The starting design is a nanobody modelled against a RapZ C-terminal domain-containing protein from Acidobacteriota. It rests mostly on the target's loops, gripping them with CDR2 and CDR3. All structures and binding outcomes here are computed predictions, and none comes from an assay.

Target sequence: MDTSDHSVHSLRKVLLERHSPRGEAAPLRIQVLSFGHKFGTPRDMELLFDVRHLPNPFFVNGLRELPGSDRRVVRYLKDQPEVEETLKRFDDLLQYLLPQYQREGKSYLTVGIGCTGGRHRSVMIASELAARLRRAGFDAHAVHRDLRKSTTARK

Starting nanobody: QVQLVESGGGPVEAGGSLRLSCAASGRISSGYVLAWFRQAPGKEREFLSVLMLDGTPFSIADSVKGRFTMSRDPAKITVYLQMNGLKPEDTAVYYCAAFDSRIMDDYDSSDGYDDWGQGTQVTVSS

Backbone model:
Amino acid sequence: MDTSDHSVHSLRKVLLERHSPRGEAAPLRIQVLSFGHKFGTPRDMELLFDVRHLPNPFFVNGLRELPGSDRRVVRYLKDQPEVEETLKRFDDLLQYLLPQYQREGKSYLTVGIGCTGGRHRSVMIASELAARLRRAGFDAHAVHRDLRKSTTARK
Amino acid sequence: QVQLVESGGGPVEAGGSLRLSCAASGRISSGYVLAWFRQAPGKEREFLSVLMLDGTPFSIADSVKGRFTMSRDPAKITVYLQMNGLKPEDTAVYYCAAFDSRIMDDYDSSDGYDDWGQGTQVTVSS
């Protein structure tokens, strides 16, 4: 590496280009997996974030049966200050960690986002976090493990 | 940190009515939800009813549907259970319980409830 008085960004870019056959680094593929703790913790995750500290739409009138992708659930959650703070802090942490995993040669990474039922909070957070990571240039997508499971208790 | 006190129990003849109250006090978070359970002699606690956070109906057990109605006083942290058409099978200790809706959504299972009142006895004579 030539002497660079420039930022860590310049060094990072040079290293990524050197590990790609076409002069570009192969992107780390990131899965942001939403799940419900009541259905068991997924295996083979590198990171797990529990978002049960956030308000639960399940008990909010009109939101119980809607998925976390529905605009009404998203609006309710985004109106809660702790949701934006949580997203910001998760995004900041991942912006720090993901380039380091890529430099170590990691090809895939799973970030788990868990709430109680896996239909509201975890779905919204996983979708939004994946979207923020994509805007930052990462190959990230959300997968919703428990989204189609019933929200109705018939006892 | 939540204190729950039930009242309004007592003896009642079959076909009669009672109204139970549960007064909640202490440090109640915005996500706390109140529910009614009962426990007949020798049986496990049975879920009866729970309201949505805004106080509208959310769930009621099939065994009491049409006879029992849960409501809330919007000016107080108090919930009620109106019991009509009482039967000897309704004889039980009736409990008020609270849980944090952020953590638990199995509202019909006693295992998830953090706080319980001491209960009030309802005895229905034939």

Residues are numbered sequentially along each chain, with no antibody scheme. CDR2 lies against target F58, F59, N61 and R64. CDR3 shares the two phenylalanines and reaches on toward target K38, R52, T116 and R121. Each variant is compared with its parent, the best design up to that point.

## The hydroxyl at 107

Binder Y107 rests against target F58, F59 and A153 and hydrogen-bonds to R64. What happens with Y to F at position 107?

Predicted binding is essentially unchanged, and the parent stays. The new ring keeps only the contact with target F59, while binder D106 gains a salt bridge to target K155. The hydroxyl appears dispensable, although the new bridge may offset its loss.

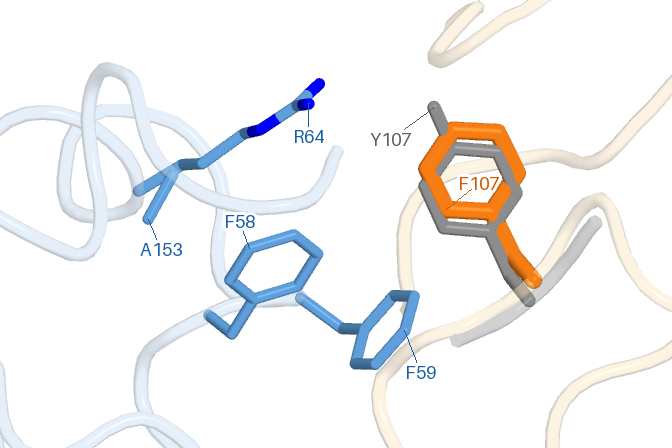
Y to F at position 107 beside target F58, F59, R64 and A153, with the old side chain gray, the new one orange and target residues blue. Each close-up shows one of several predicted models, with close polar atoms joined by dashes; some don't hold up in repeat predictions, and the text doesn't count them.

## Charge reversal at 102

Binder R102 lies against target L54, and its backbone hydrogen-bonds to target R121. How does R to E at position 102 fare?

The mutation is expected to reduce affinity sharply and is discarded. No reliable binding arrangement emerges. Glutamate is shorter and oppositely charged, and either difference could unsettle this part of CDR3.

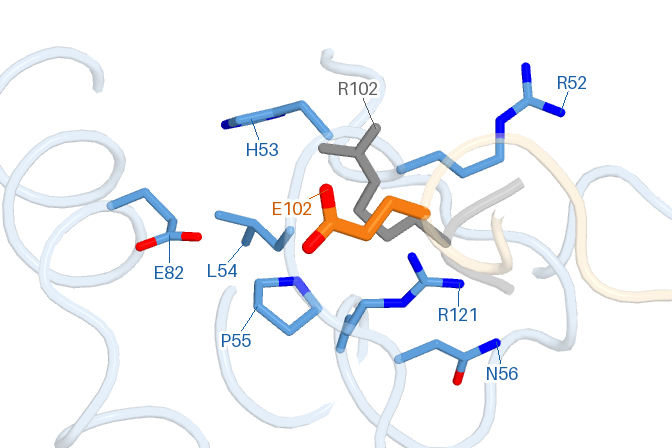
R to E at position 102, overlaid on the parent's pose near target L54 and R121.

## Serine at 105

Binder D105 forms a salt bridge with target K38 and touches F58, F59 and T116. What follows from D to S at position 105?

The modelled interface deteriorates badly, so aspartate stays. The nanobody can no longer be placed with confidence. Serine lacks both charge and reach, which plausibly matter near the target's basic residues.

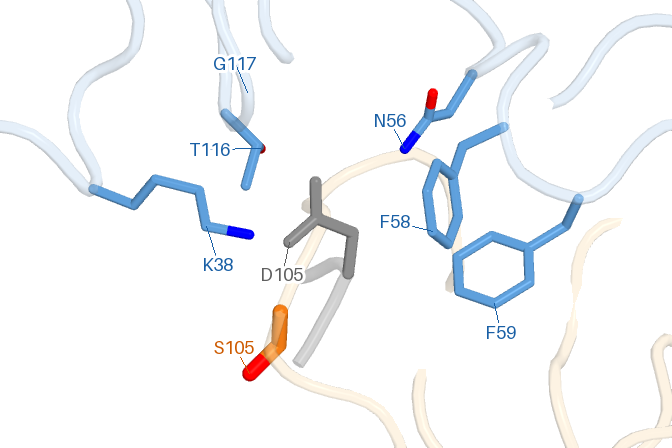
D to S at position 105, overlaid on the parent's pose near target K38, F58, F59 and T116.

## Tryptophan at 58

The binder's own F58, in CDR2, contacts target F58, F59 and R64. What does F to W at position 58 do?

The predicted effect is about neutral, and the parent is kept. Tryptophan makes no lasting target contact. Binder L53 loses its packing and backbone hydrogen bond with target F59, while binder M52 gains contact with that residue. The tie suggests that ring packing from position 58 is replaceable.

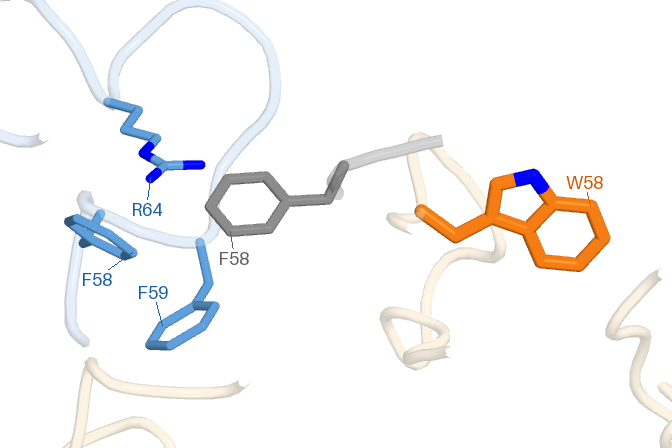
F to W at position 58, with target F58, F59 and R64.

## Methionine at 107

Binder Y107 still meets target F58, F59, R64 and A153. What comes of Y to M at position 107?

Predicted binding is greatly reduced, and the mutation is dropped. The model finds no dependable placement. Since phenylalanine is tolerated, the likely loss is a rigid, flat ring against target F59, which a flexible chain imitates poorly.

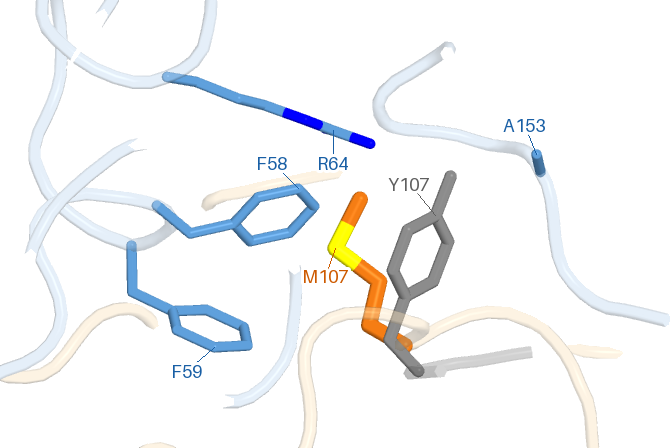
Y to M at position 107, with target F58, F59, R64 and A153.

## Glutamate at 105

Binder D105 pairs with target K38 and sits against F58, F59 and T116. How does the interface respond to D to E at position 105?

It improves greatly in the model, and this variant becomes the parent. E105 gives up target K38 and F59, keeps F58 and T116, and gains a hydrogen bond to N56 and a salt bridge to R121. The extra methylene probably carries the same charge to better-placed partners.

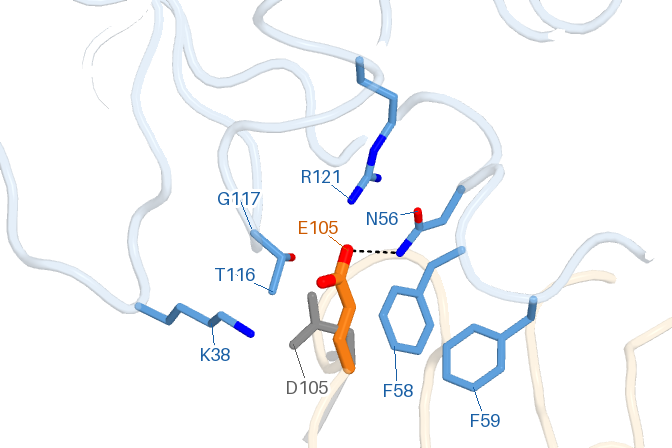
D to E at position 105, with target K38, N56, F58, T116 and R121.

## Leucine at 103

Binder I103 leans on target R52 and hydrogen-bonds through its backbone to T116. Does I to L at position 103 make a difference?

Predicted binding barely moves, so isoleucine stays. Leucine preserves both contacts, as an isomer of similar greasiness might. The salt bridge from binder E105 to target R121 disappears, suggesting that this bridge alone does not explain glutamate's advantage.

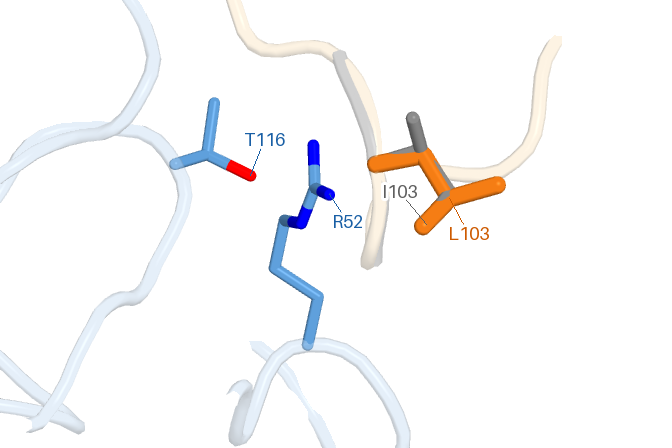
I to L at position 103, with target R52 and T116.

## Histidine at 107

In the current parent, binder Y107 touches target F58, F59 and A153 and hydrogen-bonds to the A153 backbone. What about Y to H at position 107?

The predicted effect is negative, and tyrosine is retained. Histidine holds no consistent target contact, and binder D106 loses a salt bridge to target K38. A smaller, more polar ring seems a poor partner for the target's phenylalanines.

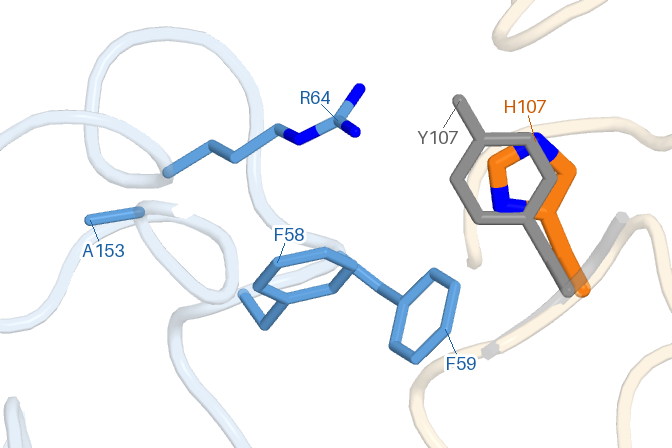
Y to H at position 107, with target F58, F59, R64 and A153.

## Positions 53 and 102

Binder L53 touches target F59 and shares a backbone hydrogen bond with it. Binder R102 contacts target L54, with backbone bonds to T116 and R121. What if L to V at position 53 accompanies R to L at position 102?

The pair is expected to reduce affinity severely, and neither is kept. The complex has no trustworthy arrangement. Branched valine could disturb the backbone pairing, and leucine lacks arginine's reach and charge, but their effects cannot be separated.

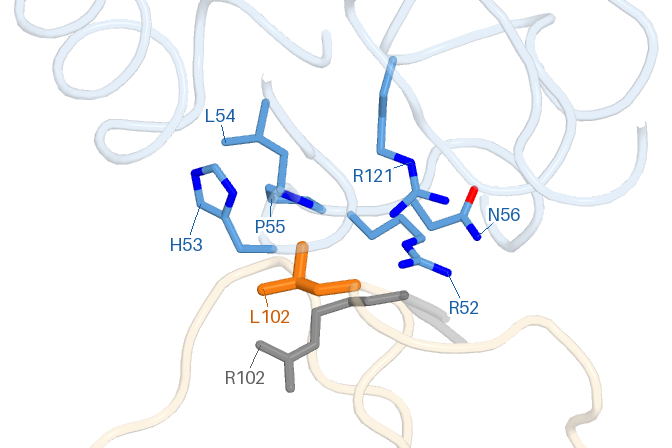
R to L at position 102, with target R52, H53, L54 and R121.

## Tyrosine at 102

Binder R102 lies along target L54, its backbone tied to T116 and R121. What is the effect of R to Y at position 102 alone?

Predicted binding is much reduced, so arginine remains. No convincing bound position is found. With glutamate also disfavored, the site may need a long, flexible, positive side chain, though the parent's contacts show no salt bridge to account for this.

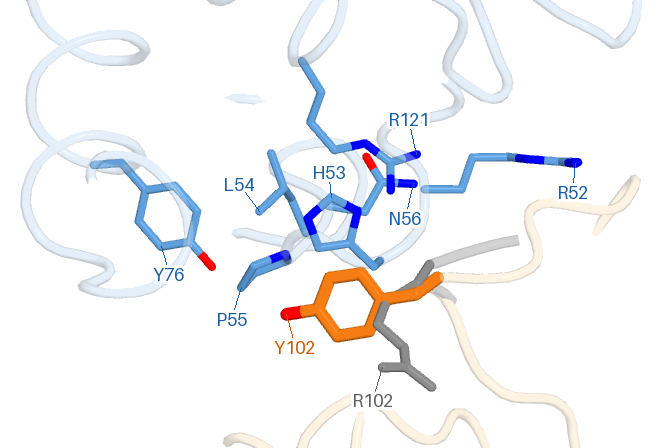
R to Y at position 102, overlaid on the parent's pose near target L54, Y76 and R121.

## Tyrosine at 105

Binder E105 contacts target F58 and T116, hydrogen-bonds to N56 and pairs with R121. How does E to Y at position 105 turn out?

The modelled interface deteriorates sharply, and glutamate is kept. Where the nanobody sits becomes uncertain. Both small serine and bulky tyrosine fare poorly here, which points to a need for negative charge.

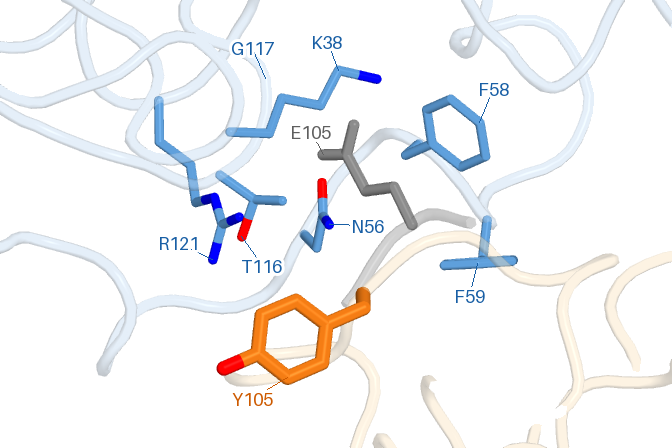
E to Y at position 105, overlaid on the parent's pose near target N56, F58, T116 and R121.

## Positions 52 and 101

Binder M52 touches target N61. Binder S101 touches target F59 and bonds through its backbone to N56. What results from M to L at position 52 with S to K at position 101?

The predicted effect is strongly negative, and both are discarded. The new residues keep their predecessors' contacts, but binder L53 loses its backbone bond to target F59. That bond is also lost, without penalty, with tryptophan at 58, so the contacts do not explain the drop or identify the responsible mutation.

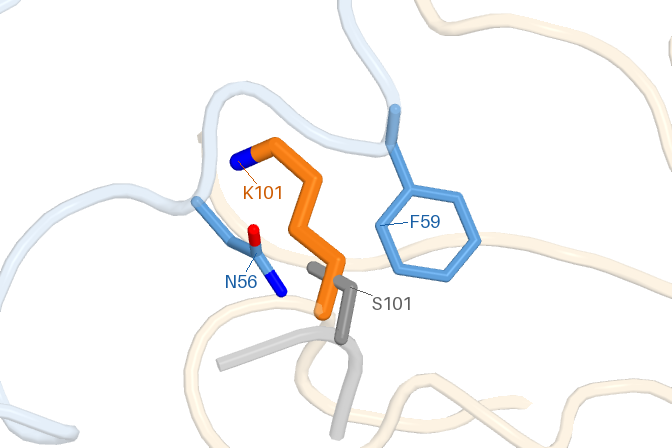
S to K at position 101, with target N56 and F59.

## Positions 102 and 107

Binder R102 engages target L54, T116 and R121, while binder Y107 meets target F58, F59 and A153. What happens with R to W at position 102 plus Y to S at position 107?

Predicted binding falls steeply, and the parent stands. The model cannot settle on a complex. Given the earlier single mutations, losing either the arginine or the ring could be enough.

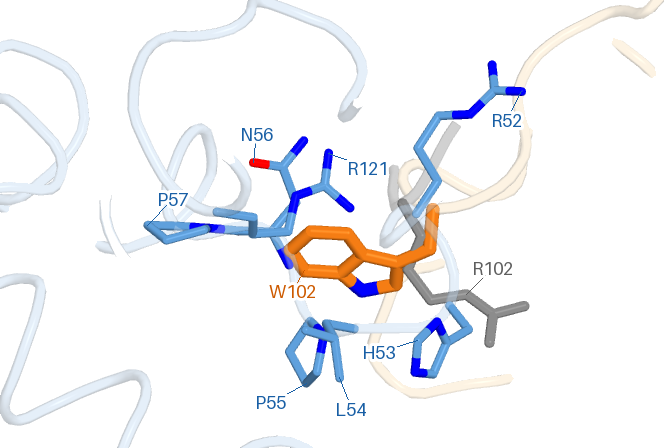
R to W at position 102, overlaid on the parent's pose near target L54, P55 and R121.

## Threonine at 103

Binder I103 contacts target R52, with a backbone bond to T116. Where does I to T at position 103 lead?

Predicted binding is about the same, and isoleucine stays. Threonine only grazes those two residues, while binder D54 gains a hydrogen bond to target N61. Hydrophobic bulk at 103 appears to contribute little.

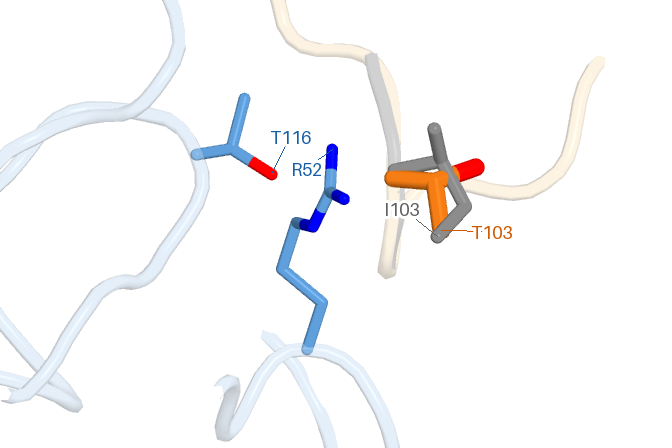
I to T at position 103, with target R52 and T116.

## Positions 52 and 104

Binder M52 touches target N61, and binder M104 just brushes target F59 and T116. How do M to Y at position 52 and M to S at position 104 fare together?

They are expected to enhance affinity, and both enter the new parent. Y52 spreads across target F59, V60, N61 and R64, while S104 remains peripheral. Binder V33 now touches target F59, binder T56 hydrogen-bonds to target N61, and binder R102 bonds to the target H53 backbone. The salt bridges from binder E105 to target R121 and binder D106 to target K38 are lost. Tyrosine's broad face is a plausible cause of the gain, but neither mutation is tested alone.

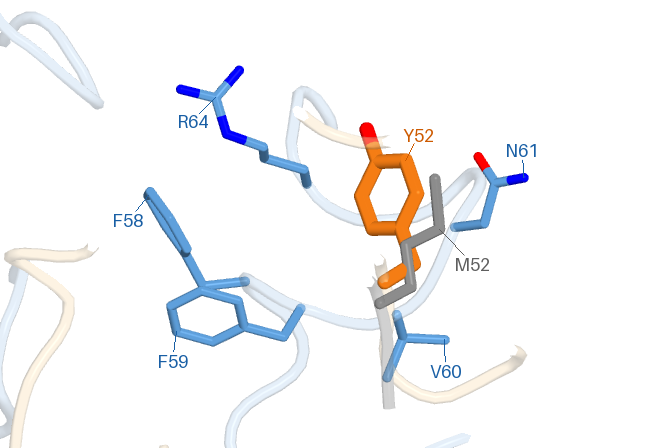
M to Y at position 52, with target F59, V60, N61 and R64.

## Asparagine at 59

Binder S59, in CDR2, has no persistent contact with the target. What does S to N at position 59 bring?

The predicted effect is negligible, so serine stays. Asparagine finds no regular partner either, consistent with a position outside the interface. Binder R102 loses its bond to the target H53 backbone at no evident cost.

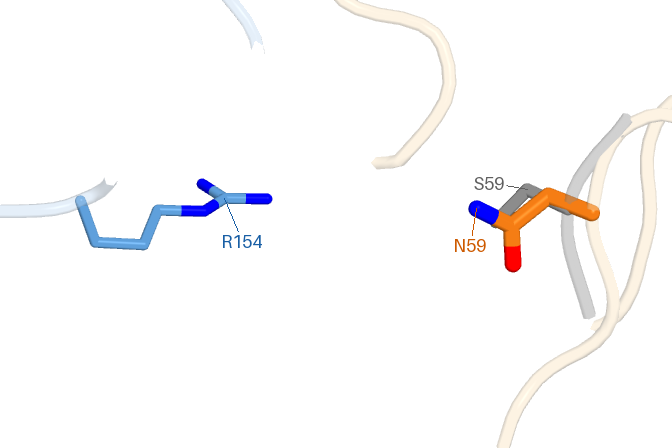
S to N at position 59, with target R154.

## Aspartate at 58

Binder F58 sits against target F58, F59 and R64. What follows from F to D at position 58?

Predicted binding is improved, and the mutation is carried forward. D58 trades the ring contacts for a salt bridge with target R64. Pairing with this arginine seems worth more than aromatic packing, perhaps helped by binder Y52 already covering the nearby surface.

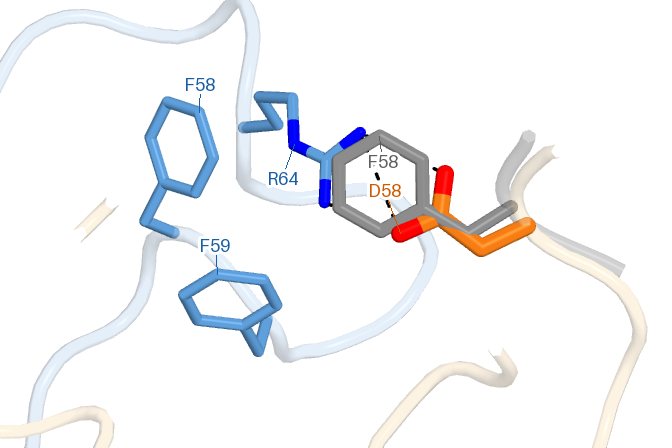
F to D at position 58, with target F58, F59 and R64.

## A hydroxyl at 99

Binder F99, in CDR3, presses against target F59. What does F to Y at position 99 do?

The modelled interface deteriorates drastically, and phenylalanine stays. No credible placement remains. The added hydroxyl may crowd a snug site or be buried without a hydrogen-bond partner.

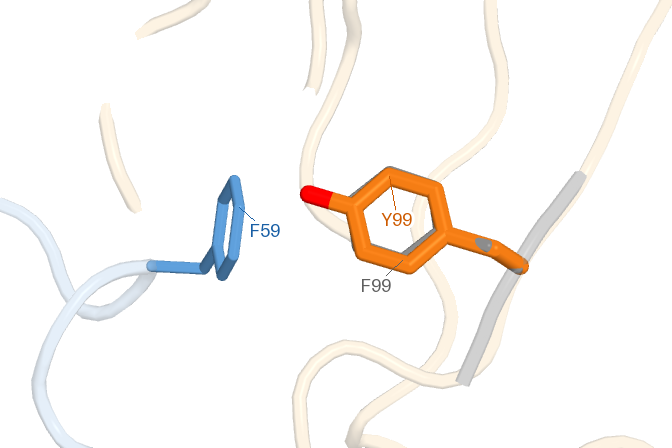
F to Y at position 99, overlaid on the parent's pose beside target F59.

## The resulting design

The best design carries M to Y at position 52, F to D at position 58, M to S at position 104 and D to E at position 105. Its predicted binding is far better than that of the start, and its interface is modelled with confidence.

Final nanobody: QVQLVESGGGPVEAGGSLRLSCAASGRISSGYVLAWFRQAPGKEREFLSVLYLDGTPDSIADSVKGRFTMSRDPAKITVYLQMNGLKPEDTAVYYCAAFDSRISEDYDSSDGYDDWGQGTQVTVSS

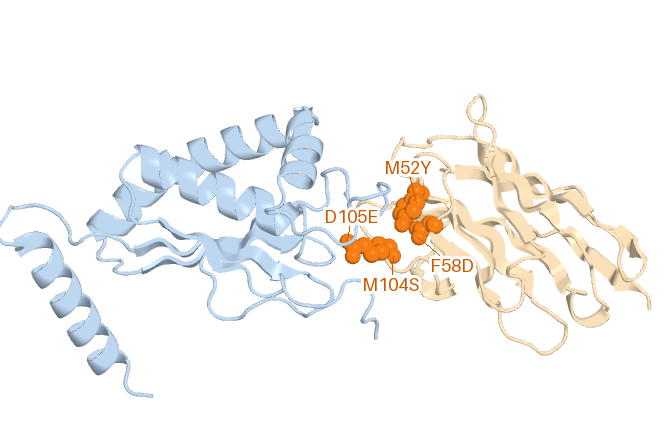
The final complex, with the target pale blue, the binder pale orange and side chains that differ from the start as orange spheres.

The predictions favor a binder that surrounds target F59, here with V33, Y52, L53, F99, S101 and Y107. Position 99 prefers phenylalanine to tyrosine, while 107 accepts either but fares worse with histidine and much worse with methionine. Tyrosine at 52, introduced together with serine at 104, extends the cover to target V60 and N61.

Around this hydrophobic center, the predictions favor glutamate at 105, reaching target N56 and T116, and aspartate at 58, facing target R64. Position 102 favors arginine, lying on target L54 with its backbone bonded to T116 and R121. Positions 59 and 103 tolerate the mutations tried. The changes to avoid are replacing R102, removing the acid at 105, losing the six-membered ring at 107, adding a hydroxyl at 99, and combining leucine at 52 with lysine at 101.